Student: How can an antibody grip a site where acidic and basic side chains crowd together, with little hydrophobic surface between them? The target is a Bacillota protein of the sigma-70 region 4 subfamily.

Target sequence: MTDDILYRRYLGGDEDSLSALMERHGDKLTLYLDGCLHDLHESEDLMIEVFAYLIAKQPRIRDGGFRAYLYRSARRPTASAPRCGNTTGRAAGLGSC

Starting antibody Fv: VH: QVQLLESGAVLARPGTSVKISCKASGFDITKYIMHWVKQRPGQGLEWIGGNRPGSGETMYDPKFQGRVTITADTSTSTVFMELSSLRSEDTAVYYCARVEGGVGSYWGQGTLVTVSS VL: DIQMTQSPSSLSASVGDRVTITCKASQDVNDWVSWYQQKPEKAPKSLIYYTNKLEDGVPSRFSGSGSGTDYTLTISSLQPEDFATYYCLQGFNYPWTFGGGTKVEIK

Tutor: It has to match charges locally and find hydrogen bonds to exposed backbone. Every structure and binding effect here is computed, not measured. Numbering runs sequentially along each chain, not by an antibody scheme.

Student: What does heavy-chain G54R do?

Tutor: Predicted affinity increases. The glycine in CDR-H2 has no lasting contact, while arginine lies against target E15, plausibly bringing positive charge to an acidic patch. This becomes the best design so far.

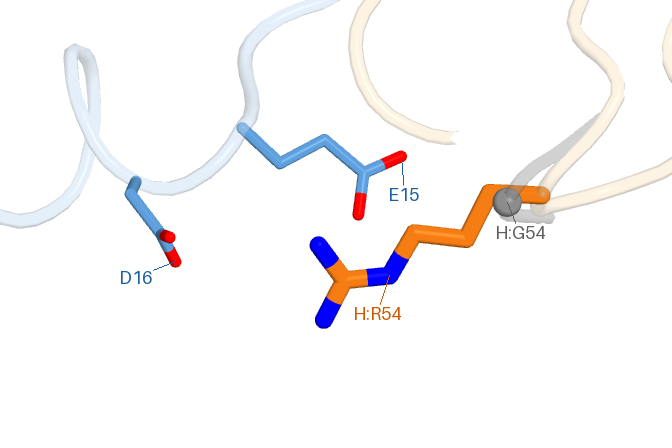
Heavy-chain G54R near target E15 and D16, with the old side chain gray, the new one orange and target residues blue. These views use one predicted model apiece and draw its polar contacts as dashes; the text goes by what most predictions agree on, which may be fewer bonds.

Student: And light-chain D31P, in CDR-L1?

Tutor: Predicted affinity is lower. Proline rests on target R62, which the aspartate now only grazes. But neighboring light-chain N30 loses its hydrogen bonds to R62 and the R60 backbone, perhaps because proline distorts the loop. D31 stays.

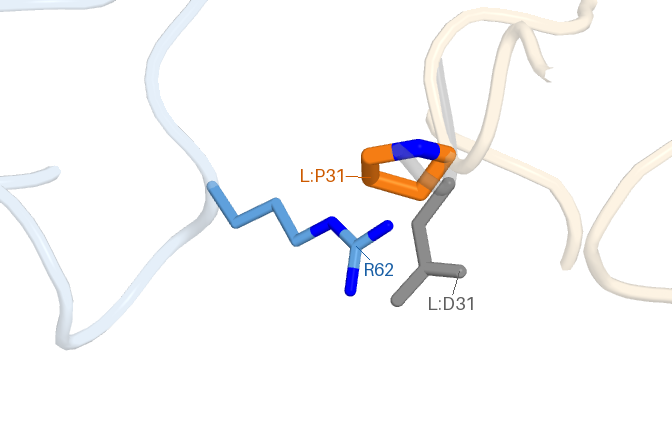
Light-chain D31P beside target R62.

Student: What about heavy-chain G101N, in CDR-H3?

Tutor: Predicted affinity is about the same. Glycine makes no steady contact and asparagine merely brushes target R8, so the change is not kept.

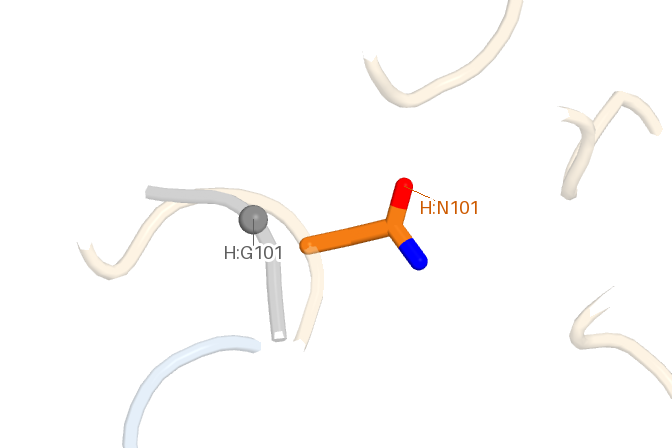
Heavy-chain G101N, with no target residue close enough to draw.

Student: Suppose heavy-chain G101N comes with light-chain Y49G?

Tutor: Predicted affinity decreases, and neither is kept. The asparagine again brushes target R8, while the framework tyrosine's packing against R8 disappears. Since G101N alone is neutral, losing that ring is the likely cost.

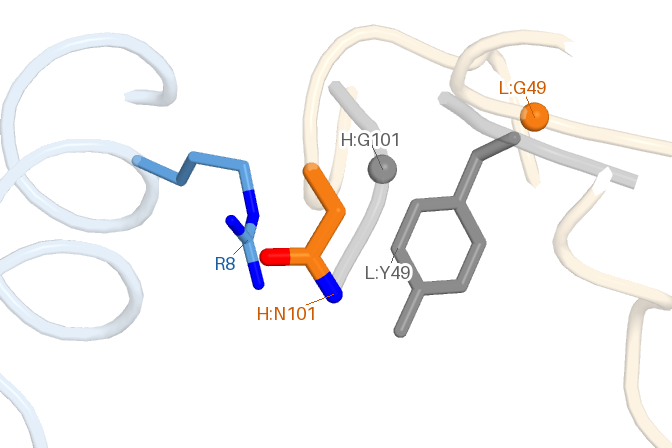
Light-chain Y49G and heavy-chain G101N, with target R8.

Student: How does heavy-chain R52L fare with light-chain W32I?

Tutor: Predicted affinity is far lower, and both are dropped. Heavy-chain R52 normally hydrogen-bonds to target Q58. Light-chain W32 lies against target R8, L11 and R60 and bonds to the I61 backbone. Neither replacement side chain can hydrogen-bond, but the variant's placement is too uncertain to read contacts or divide the blame.

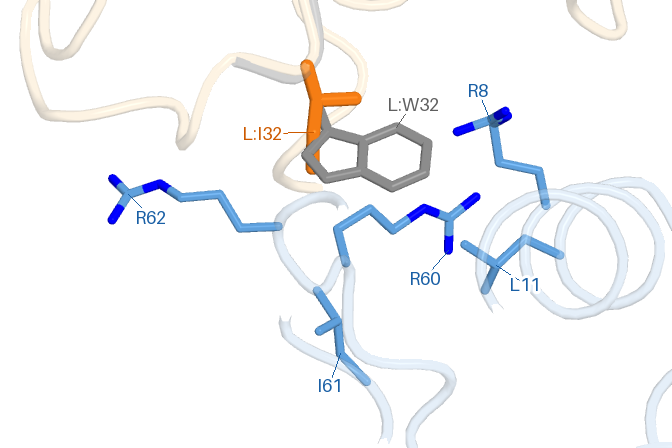
Light-chain W32I, laid onto the earlier design's pose, with target R8, L11, R60, I61 and R62.

Student: And light-chain W32S alone?

Tutor: Predicted affinity decreases sharply, again without a reliable binding arrangement. Serine is probably too small to replace the ring's packing and reach the target backbone. Tryptophan stays.

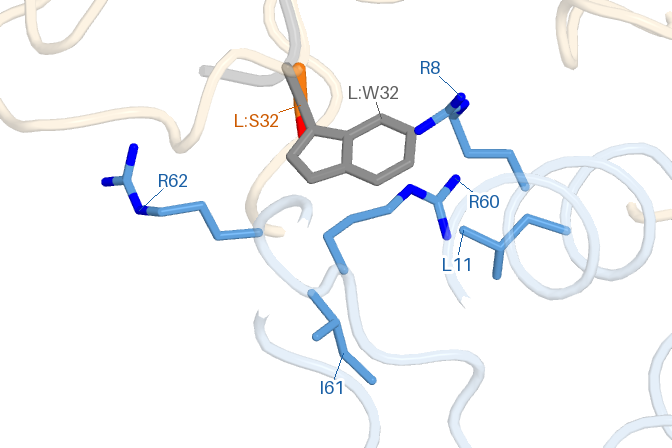
Light-chain W32S amid target R8, L11, R60, I61 and R62.

Student: What about light-chain W32Y?

Tutor: Predicted affinity is higher. Tyrosine keeps the packing on target L11 and R60 and the bond to the I61 backbone, and it leans on I61 instead of R8. A slimmer ring with a hydroxyl seems to fit better. This is now the best design so far.

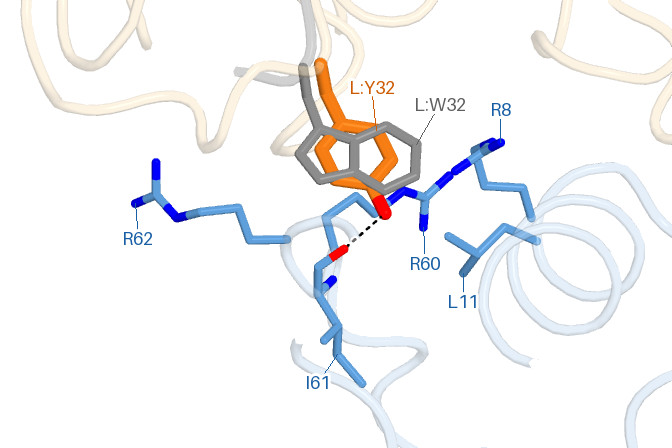
Light-chain W32Y amid target R8, L11, R60, I61 and R62.

Student: What happens with heavy-chain I33Y plus light-chain Y32W?

Tutor: There is a large decrease in predicted affinity, so neither stays. Tryptophan returns to its old contacts, undoing the previous gain. In CDR-H1, tyrosine keeps isoleucine's hold on target G12 and adds L11, G13 and Q58, but heavy-chain R52 loses its bonds to Q58 and the Y10 backbone. Crowding may add to the loss, though I33Y is not isolated.

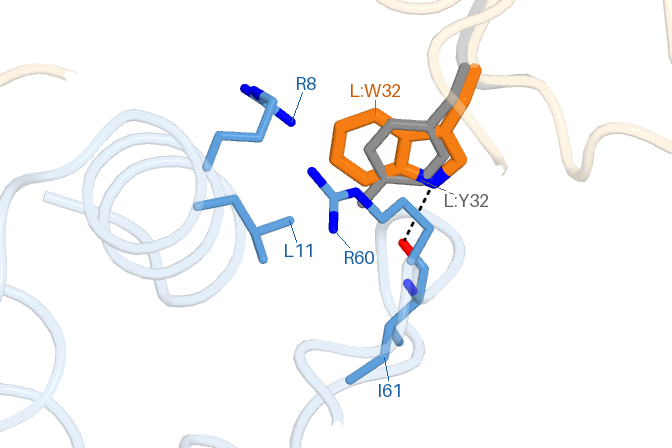
Light-chain Y32W with target R8, L11, R60 and I61.

Student: And heavy-chain E57I, in CDR-H2?

Tutor: Predicted affinity decreases. Glutamate hydrogen-bonds to target Q58, whereas isoleucine only skims Q58 and target I55. A greasy side chain with little to bury may suit this spot poorly. E57 remains.

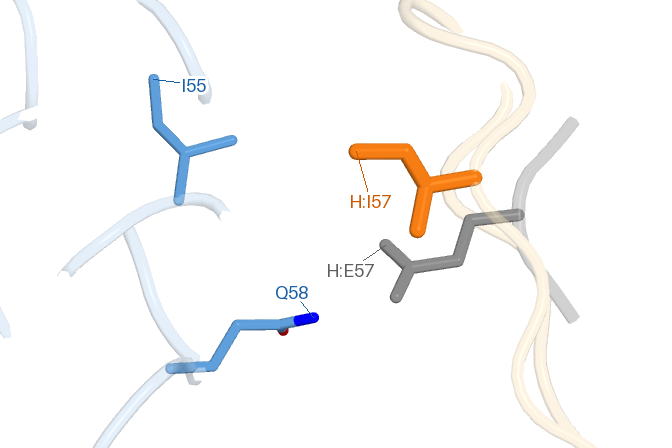
Heavy-chain E57I near target I55 and Q58.

Student: What does heavy-chain E100V do?

Tutor: It gives lower predicted affinity. Valine still sits against target G12 but cannot form glutamate's salt bridge with target R60, which probably explains the decline. This CDR-H3 position stays acidic.

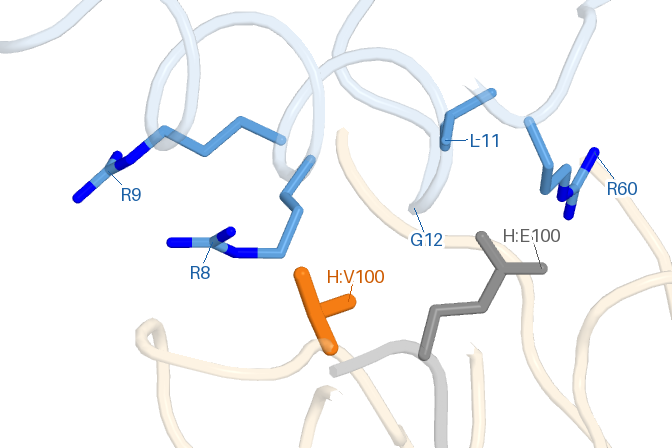
Heavy-chain E100V with target R8, R9, L11, G12 and R60.

Student: How about heavy-chain R52P with light-chain F92Y?

Tutor: Predicted affinity is lower, and both are set aside. Proline gives up arginine's salt bridge with target E15 and its bonds to Q58 and the Y10 backbone. In CDR-L3, either ring lies against target R60, so the lost arginine is the likelier cause.

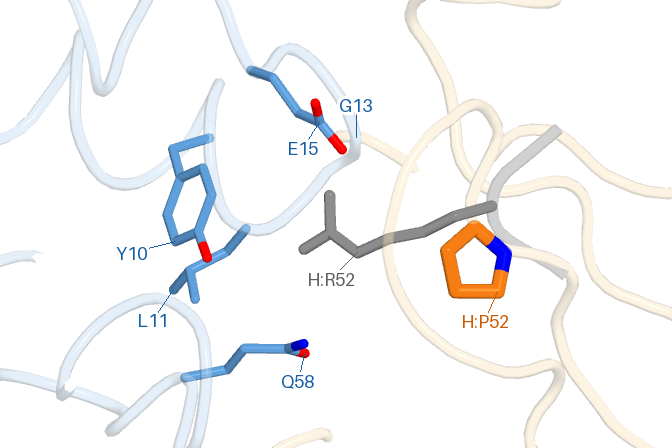
Heavy-chain R52P with target Y10, L11, G13, E15 and Q58.

Student: And heavy-chain K31R with light-chain F92Y?

Tutor: Predicted affinity increases. Arginine keeps lysine's packing and backbone bond with target D14, and forms salt bridges with D14 and D16 that lysine makes only in some designs. The tyrosine still rests on target R60. Arginine's broad charged tip may help, but neither change is tested alone. Both enter the best design so far.

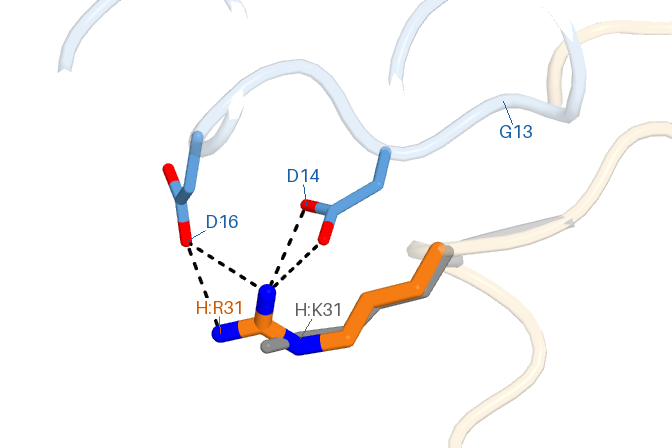
Heavy-chain K31R beside target G13, D14 and D16.

Student: What about light-chain Y94L, also in CDR-L3?

Tutor: Here predicted affinity decreases. Tyrosine hydrogen-bonds to target R60, while leucine makes no steady contact, suggesting that the hydroxyl's reach matters. Y94 is retained.

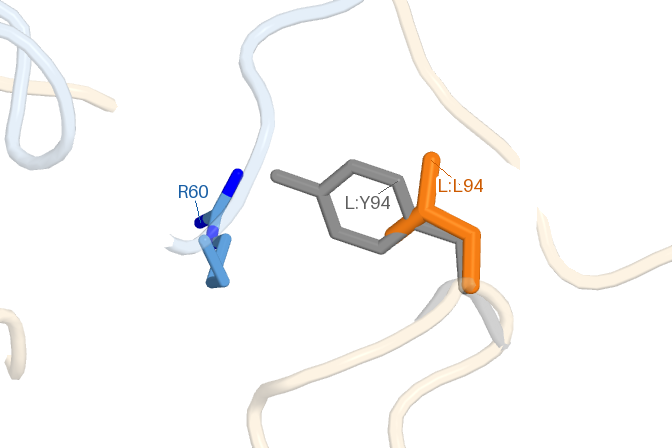
Light-chain Y94L near target R60.

Student: And heavy-chain E57S?

Tutor: Predicted affinity is essentially unchanged, although serine loses the bond to target Q58. That bond therefore looks dispensable, and isoleucine's penalty more likely reflects its shape or greasiness. Glutamate stays.

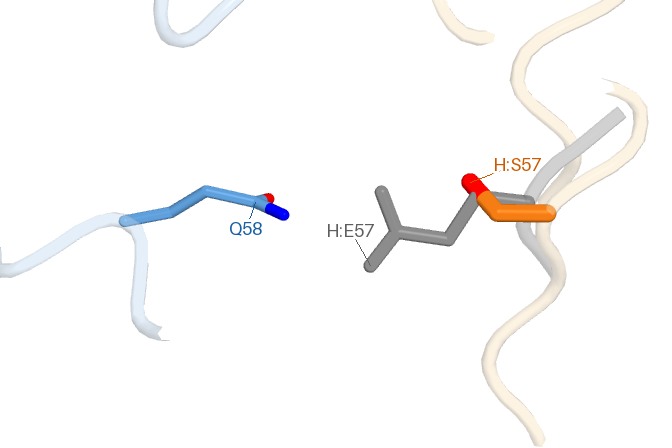
Heavy-chain E57S near target Q58.

Student: What follows from heavy-chain G101R with light-chain Y50K?

Tutor: Predicted affinity is much lower, with no trustworthy placement on the target. The glycine only skirts target R8, R9 and G12, and the CDR-L2 tyrosine grazes R8. New positive charges near those arginines could be repelled, but the two effects cannot be separated. Neither is kept.

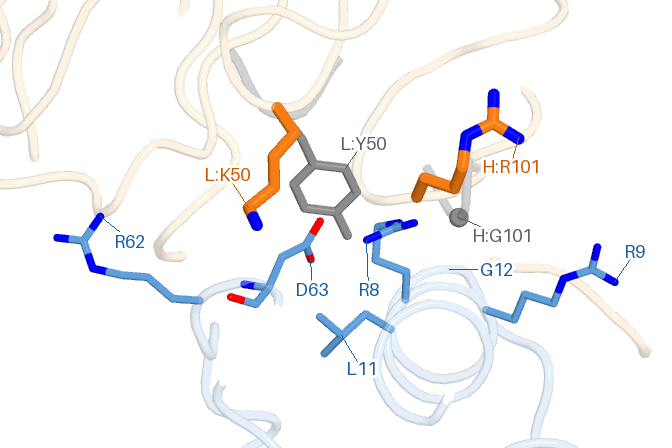
Heavy-chain G101R and light-chain Y50K, laid onto the earlier design's pose, with target R8, R9, L11, G12, R62 and D63.

Student: And heavy-chain Y32F?

Tutor: Predicted affinity holds about level. Either ring makes only glancing contact with target G12 and G13, so the hydroxyl seems to add little. The tyrosine stays.

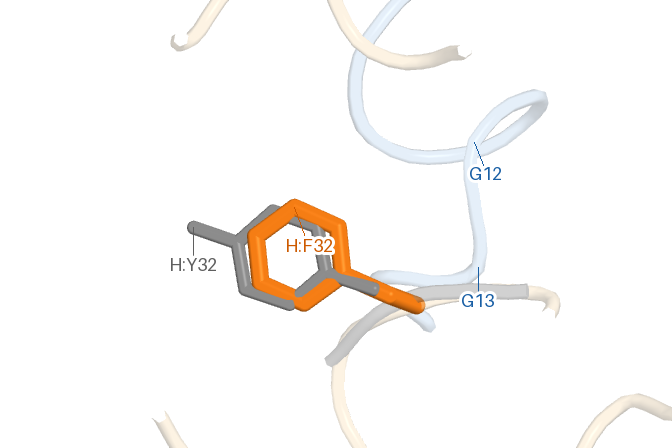
Heavy-chain Y32F beside target G12 and G13.

Student: Which design is best overall?

Tutor: The one carrying heavy-chain K31R and G54R with light-chain W32Y and F92Y. Its predicted affinity is far higher than the starting design's, and its interface is modelled with confidence.

Final sequence: VH: QVQLLESGAVLARPGTSVKISCKASGFDITRYIMHWVKQRPGQGLEWIGGNRPRSGETMYDPKFQGRVTITADTSTSTVFMELSSLRSEDTAVYYCARVEGGVGSYWGQGTLVTVSS VL: DIQMTQSPSSLSASVGDRVTITCKASQDVNDYVSWYQQKPEKAPKSLIYYTNKLEDGVPSRFSGSGSGTDYTLTISSLQPEDFATYYCLQGYNYPWTFGGGTKVEIK

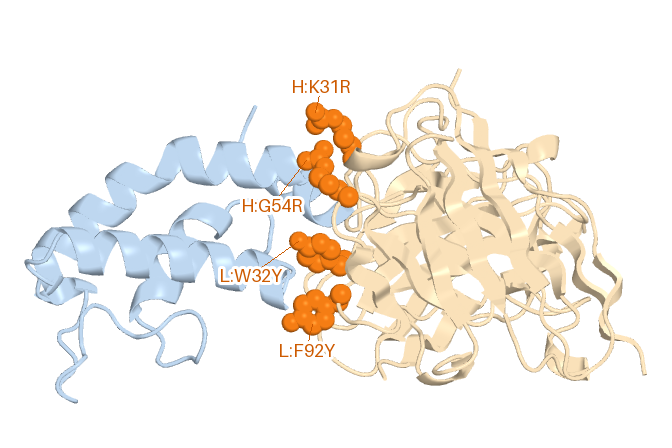
The final complex, with the target pale blue, the binder pale orange and side chains that differ from the start as orange spheres.

Student: So what does this target want from a binder?

Tutor: The predictions favor arginines at heavy-chain 31, 52 and 54, facing the target's acidic D14, E15 and D16, with heavy-chain I33 against target G12. Around target R60, they favor an acid at heavy-chain 100, a ring at light-chain 92 and hydrogen bonds from light-chain N30 and Y94. Light-chain 32 needs an aromatic that also bonds to the target's I61 backbone, preferably tyrosine.

They disfavor shrinking the rings at light-chain 32 or 49, proline at light-chain 31 and branched hydrophobic residues at heavy-chain 57 or 100. Evidence from paired changes also warns, less firmly, against replacing heavy-chain R52, enlarging heavy-chain I33 or adding positive charge near target R8 and R9.